The target is trehalose synthase from Klebsiella pneumoniae.

Target sequence: MFGRGDFEVLEVKNPSVFAFVRSSAEEVVLVVNNLSRFSQPAALELGRFAGKVPIELVGRVPFPSIETQPYPLALGPHGFYWFRLEESA

Starting antibody Fv, with heavy (HC) and light (LC) chains each numbered sequentially: VH: EVQLVESGGGLVQPGGSLRLSCAASGFTGSYIDAHWVRQAPGQGLEWVAYIGTLIGITSYADSVKGRFTISADTSKNTAYLQMNSLRAEDTAVYYCARNLFERREGGIYGSPGYWGQGTLVTVSS VL: DIQMTQSPSSLSASVGDRVTITCRASQSGSLNLAWYQQKPGKAPKLLIYSIDLLESGVPSRFSGSRSGTDFTLTISSLQPEDFATYYCQQSESPFSSLTFGQGTKVEIK

All structures and effects on binding described here are computed estimates, untested by experiment.

The first candidate carried HC Leu54Asp, Ile55Val and Gly106Asn. On the target, HC Leu54 had rested against Val29 and Trp82, HC Ile55 against Phe20, and HC Gly106 had made a backbone hydrogen bond with Gly76. The predicted call was much worse than the starting design. No reliable complex emerged, so the cause was uncertain, though a carboxylate would plausibly be costly to bury on that hydrophobic patch.

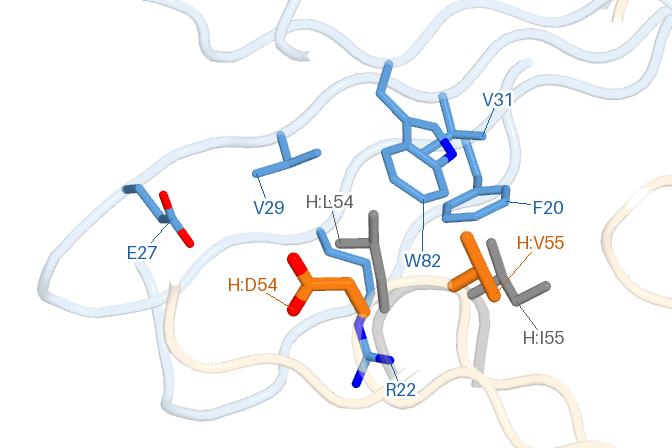
HC Leu54Asp and Ile55Val are overlaid on the starting pose, with old side chains gray, new ones orange, and target residues including Phe20, Val29 and Trp82 blue. Here and below, any dashes link polar atoms that lie close in one sampled model; the text goes by what most predictions agree on, which may be fewer bonds.

Next came HC Ile55Ser, at the contact with target Phe20, and HC Gly107Lys, where the backbone had hydrogen-bonded to target Tyr81. With these in place, predicted binding fell sharply, and the model found no convincing pose. Serine may have left the phenyl ring uncovered, or lysine may have crowded a close backbone approach.

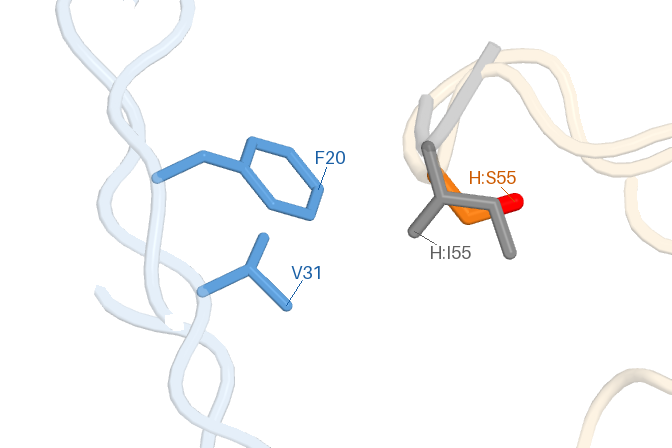
HC Ile55Ser is overlaid on the starting pose near target Phe20 and Val31.

LC Asn32Tyr and Pro94Tyr replaced an asparagine with no consistent contact and a proline that lay against target Phe80. Once they were in the sequence, predicted affinity was much higher, and this became the running best. LC Tyr32 leaned on target His78 and hydrogen-bonded to its backbone. LC Tyr94 covered target Phe80 and Trp82, taking over from LC Phe95, and hydrogen-bonded to Asn33 and Trp82. Tyrosine probably suited this mix of rings and polar groups because it can engage both, although the two mutations' shares could not be separated.

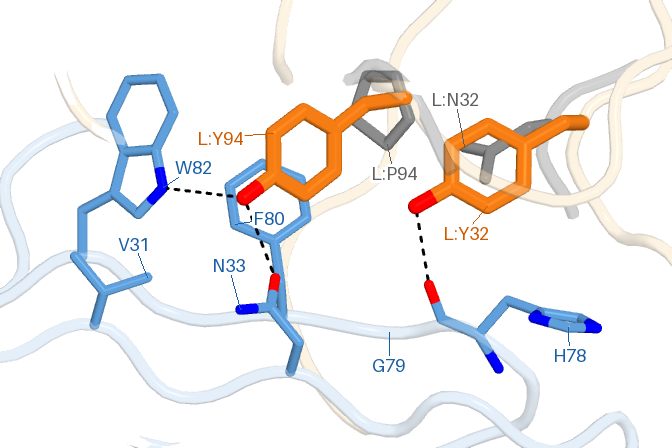
LC Pro94Tyr and Asn32Tyr are shown with target Asn33, His78, Phe80 and Trp82.

The following candidate added HC Gly29Tyr, Gly56Asn and Ile108Tyr. HC Gly29 had no lasting contact, and HC Gly56 only grazed target Arg22. HC Ile108 sat among target Glu56, Val58, Phe80 and Tyr81, pairing its backbone with that of Phe80. The mutations were predicted to make the antibody bind better, and all three entered the running best. HC Tyr108 kept the old contacts and added hydrogen bonds to target Glu56 and the Gly59 backbone. HC Tyr29 reached target Leu57, Val58 and Trp82, while HC Asn56 still only brushed Arg22. The gain likely came from one or both tyrosines.

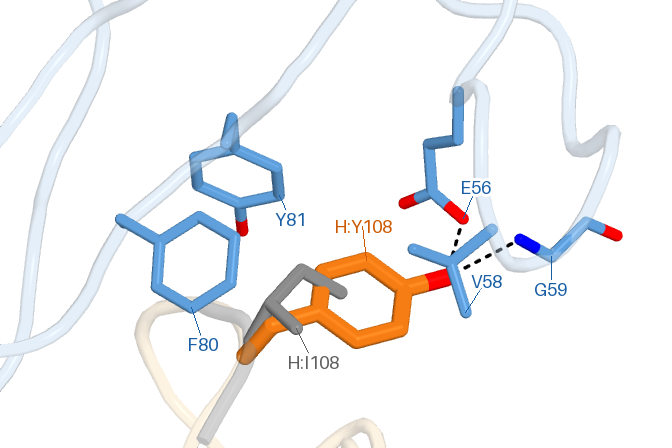
HC Ile108Tyr is shown among target Glu56, Val58, Gly59, Phe80 and Tyr81.

LC Tyr32Phe and Tyr94Ala altered two residues that both hydrogen-bonded to target His78 in the running best's model, where LC Tyr32 also packed against His78 and LC Tyr94 against Phe80. Binding was evaluated for the pair, which was predicted neither to help nor to hurt, so the running best stayed. LC Phe32 still lay on His78. LC Ala94 hardly reached Phe80, but LC Phe95 picked up that contact. This suggested that the hydroxyl at LC 32 was dispensable and that a neighbor could cover for LC 94.

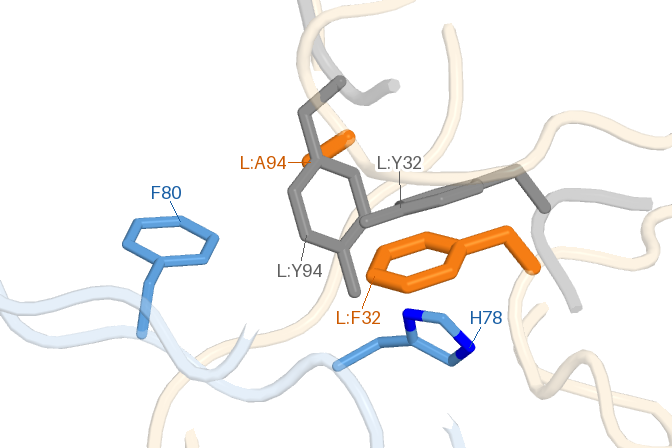
LC Tyr94Ala and Tyr32Phe are shown beside target His78 and Phe80.

HC Tyr29Val and Phe101Val replaced two rings, the first touching target Leu57, Val58 and Trp82, the second Phe80 and Trp82. What happened to predicted binding was that it went far down, with no dependable pose. Valine is hydrophobic too, but was probably too short to span this surface from one or both positions.

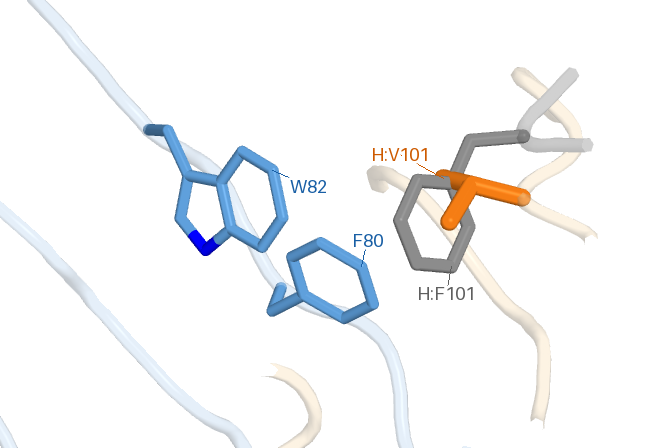
HC Phe101Val is shown with target Phe80 and Trp82.

Another candidate combined HC Leu54Phe and Tyr108Thr. HC Leu54 had been against target Val31 and Trp82, its backbone bonded to Arg22, and HC Tyr108 had bridged target Glu56, Gly59 and Phe80. The modeled call was much worse. HC Phe54 actually touched more of the target, adding Phe20 and Val29. HC Thr108 still hydrogen-bonded to Glu56 but lost Gly59 and the packing on Tyr81, while HC Arg103 and Gly107 lost their hydrogen bonds to Tyr81. A small residue at HC 108 may have left the loop poorly supported, though strain from the larger HC 54 was also possible.

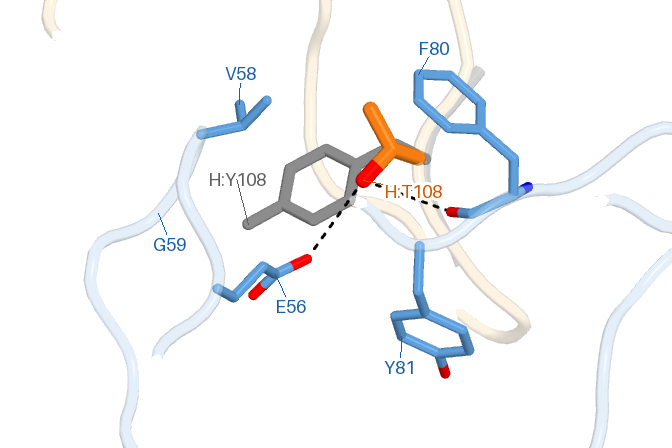
HC Tyr108Thr is shown with target Glu56, Val58, Gly59, Phe80 and Tyr81.

HC Tyr31Phe, HC Tyr108Ile and LC Ser93Tyr were then tried together. HC Tyr31 had hydrogen-bonded to target Glu27 and touched Val29 and Leu57, HC Tyr108 had its bonds to target Glu56 and Gly59, and LC Ser93 had no regular partner. With these in place, computed binding fell steeply. HC Phe31 touched only target Trp82, and HC Ile108 kept its packing but no side-chain hydrogen bonds. LC Tyr93 found target Phe18 and Leu35, which apparently did not make up for the missing polar contacts.

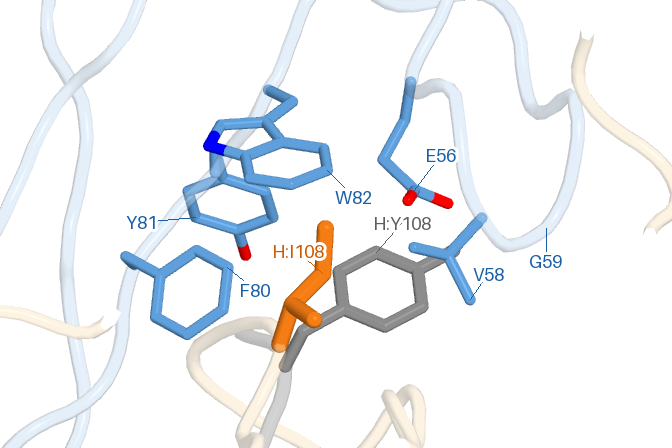
HC Tyr108Ile is shown with target Glu56, Val58, Gly59, Phe80 and Tyr81.

HC Tyr108Phe and LC Tyr32Phe each removed just a hydroxyl, from residues bonded to target Glu56 and Gly59 and to target His78, respectively. Once both were in the sequence, predicted affinity was much lower. The rings kept their packing, but those hydrogen bonds vanished, as did the one from HC Arg103 to target Tyr81. Since LC Tyr32Phe had been tolerated in another pairing, the HC Tyr108 hydroxyl was the likelier loss.

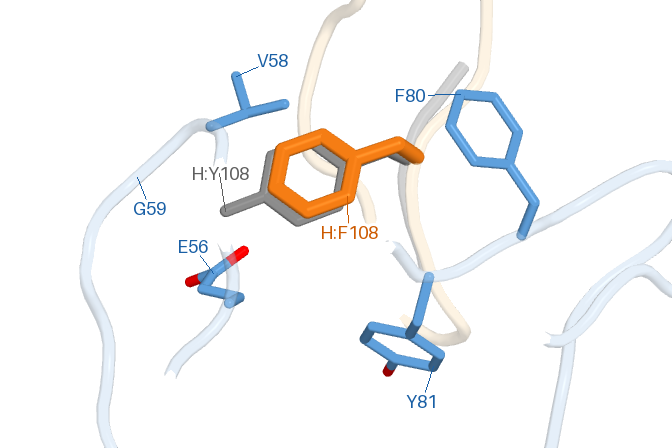
HC Tyr108Phe is shown among target Glu56, Val58, Gly59, Phe80 and Tyr81.

HC Leu54Phe and Ile55Phe enlarged the adjacent residues that covered target Val31, Trp82 and Phe20. They were predicted to make the antibody bind far worse, and no trustworthy pose was obtained. Two rings side by side may have been too bulky for a patch that accommodated aliphatic side chains.

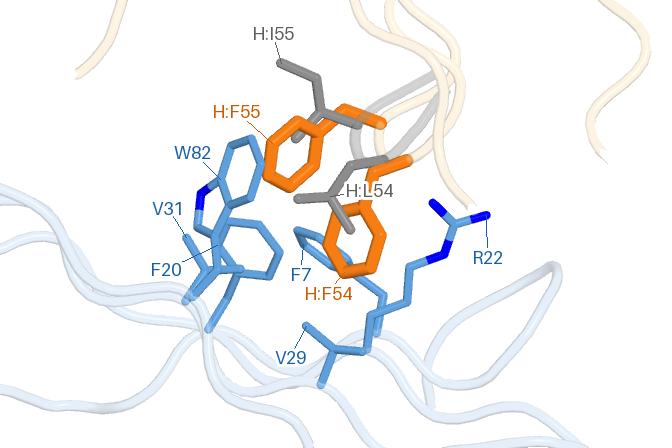
HC Leu54Phe and Ile55Phe are overlaid on the earlier pose near target Phe20, Val29, Val31 and Trp82.

HC Arg103Trp and Tyr108Lys changed two partners of target Glu56. The arginine had formed a salt bridge with it and a hydrogen bond with Tyr81, and the tyrosine had hydrogen-bonded to it. Modeled binding was evaluated for the pair, which hurt badly and gave no well-defined complex. Lysine kept a positive charge available, but presumably could not replace both the arginine's geometry and the tyrosine's ring.

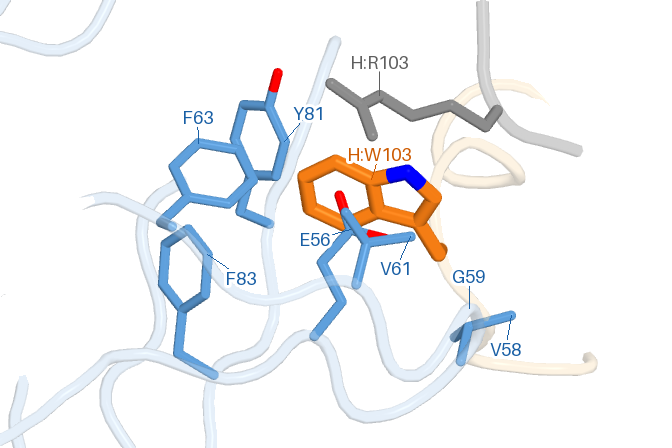
HC Arg103Trp is overlaid on the earlier pose near target Glu56, Phe63 and Tyr81.

HC Asn56Gly restored an original glycine where asparagine had skimmed target Arg22, and came with LC Ser97Gly, at a position with no stable target contact. Predicted binding went up, and both mutations joined the running best. Neither glycine touched the target consistently, so the contacts did not explain the gain. Extra backbone freedom in the loops was one possibility.

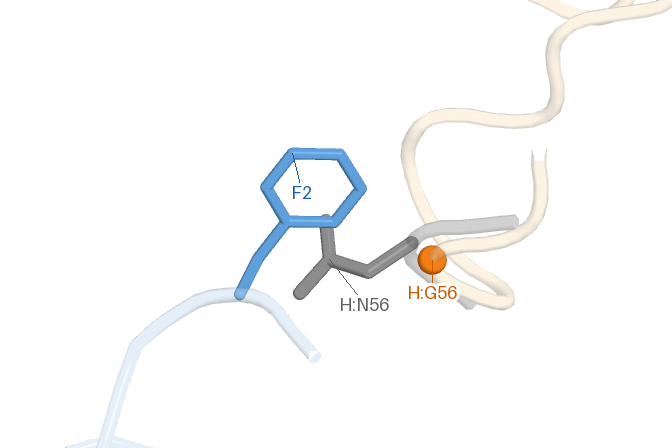
HC Asn56Gly is shown near target Phe2, with the earlier binder overlaid on the new pose.

HC Gly106Ala and Tyr109Asp came next. HC Gly106 had paired with the backbone of target Gly76, while HC Tyr109 lay along target Pro77, His78 and Gly79 and hydrogen-bonded to the Gly76 and Pro77 backbone. The predicted call was far worse, without a credible pose. Aspartate would offer little to backbone carbonyls, and even a methyl might have crowded HC 106.

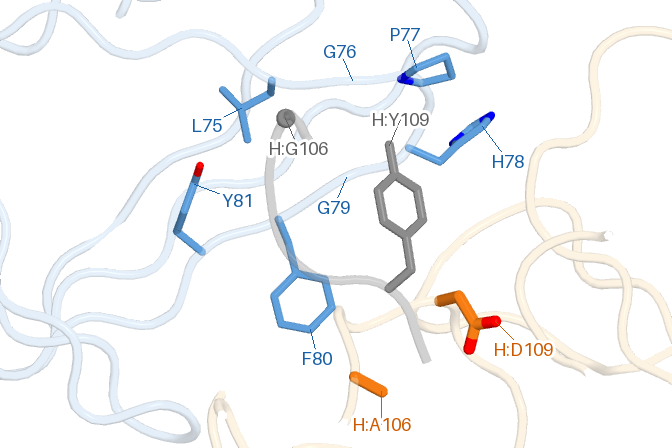
HC Tyr109Asp and Gly106Ala are overlaid on the earlier pose along target Gly76, Pro77, His78 and Gly79.

HC Tyr108Thr, at the contact with target Glu56, Gly59 and Phe80, was then paired with LC Glu92Ile, where the glutamate had lain against target His78 and bonded to it through its backbone. With these in place, predicted binding dropped heavily and the pose became uncertain. This fitted a need for tyrosine's reach at HC 108, though the LC mutation could have contributed.

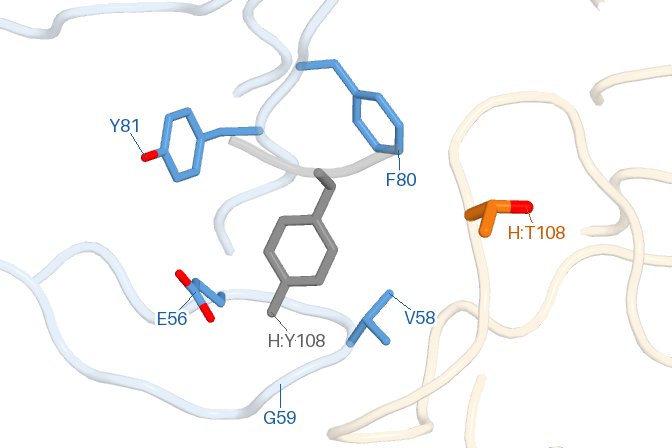
HC Tyr108Thr is overlaid on the earlier pose with target Glu56, Gly59, Phe80 and Tyr81.

LC Tyr32Asn and Tyr94Pro restored two starting residues, alongside LC Ser93Tyr. LC Tyr32 had held target His78, which LC Ser93 only grazed, and LC Tyr94 had engaged target Asn33, Phe80 and Trp82. Once all three were in, expected affinity was much lower. LC Asn32 lost contact, LC Pro94 scarcely reached Asn33, and although LC Tyr93 met Phe80, the pose shifted and HC Tyr29 came away from target Leu57 and Val58. The light chain's rings probably helped orient the whole Fv.

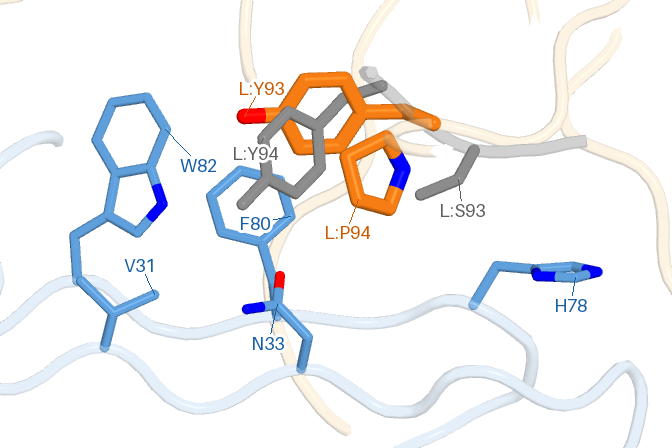
LC Tyr94Pro and Ser93Tyr are shown with target Asn33, His78, Phe80 and Trp82.

HC Phe101Tyr, at a ring resting on target Phe80 and Trp82, was combined with LC Ser93Asp, at the edge of target His78. They were predicted to make the antibody bind worse. HC Tyr101 kept both contacts but gained no hydrogen bond, LC Asp93 had no steady partner, and HC Asp33 lost touch with Trp82. An unsatisfied hydroxyl or the added charge might have been responsible.

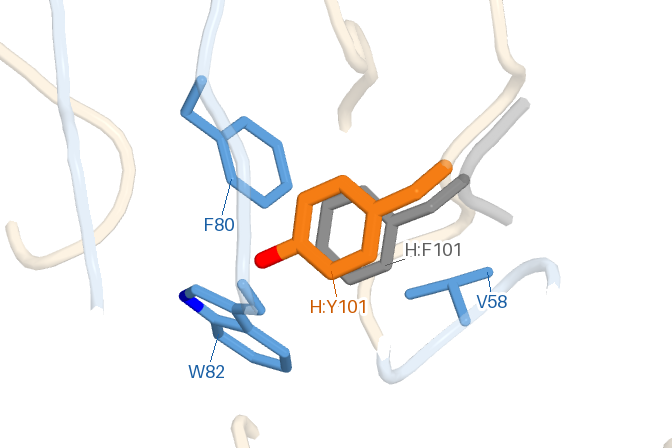
HC Phe101Tyr is shown with target Val58, Phe80 and Trp82.

HC Gly106Asn and Gly107Arg put side chains on the glycines whose backbones bonded to target Gly76 and Tyr81. Computed binding was evaluated for the pair, which hurt greatly and left no settled pose. The loop likely needed glycine's small size or flexibility to lie so close to the target.

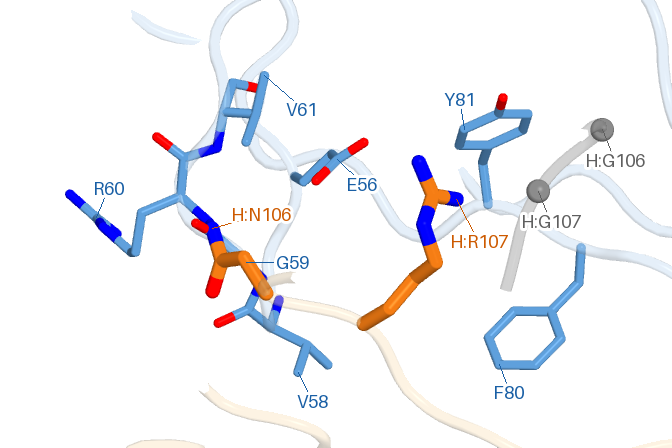
HC Gly106Asn and Gly107Arg are overlaid on the earlier pose near target Glu56, Val58, Phe80 and Tyr81.

The best design overall carried HC Gly29Tyr and Ile108Tyr with LC Asn32Tyr, Pro94Tyr and Ser97Gly. It had a confidently modeled interface and was predicted to bind far better than the start.

Its sequence: VH: EVQLVESGGGLVQPGGSLRLSCAASGFTYSYIDAHWVRQAPGQGLEWVAYIGTLIGITSYADSVKGRFTISADTSKNTAYLQMNSLRAEDTAVYYCARNLFERREGGYYGSPGYWGQGTLVTVSS VL: DIQMTQSPSSLSASVGDRVTITCRASQSGSLYLAWYQQKPGKAPKLLIYSIDLLESGVPSRFSGSRSGTDFTLTISSLQPEDFATYYCQQSESYFSGLTFGQGTKVEIK

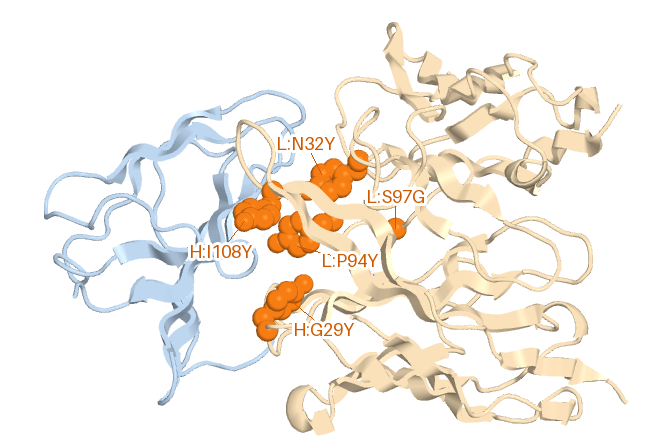
The whole final complex is shown with the target pale blue, the binder pale orange, and side chains that differ from the start as orange spheres.

The predictions favored covering the target's hydrophobic strand surface with rings while satisfying the polar groups at its edges. The clearest preference was for tyrosine at HC 108, packing on target Val58, Phe80 and Tyr81 and hydrogen-bonding to Glu56 and Gly59, with HC Arg103 supplying the salt bridge. They also favored phenylalanine at HC 101 over target Phe80 and Trp82, tyrosines at HC 29 and 31 around target Leu57, and medium aliphatic residues at HC 54 and 55. The target loop from Gly76 to Gly79 was best served by HC Tyr109, LC Glu92 and an aromatic at LC 32, while tyrosine at LC 94 fitted well but appeared replaceable.

Mutations always came in groups, so these preferences remain inferences. On that basis, the predictions argued against side chains at HC 106 and 107, a shorter or hydroxyl-free residue at HC 108, and added charge or bulk at HC 54 and 55.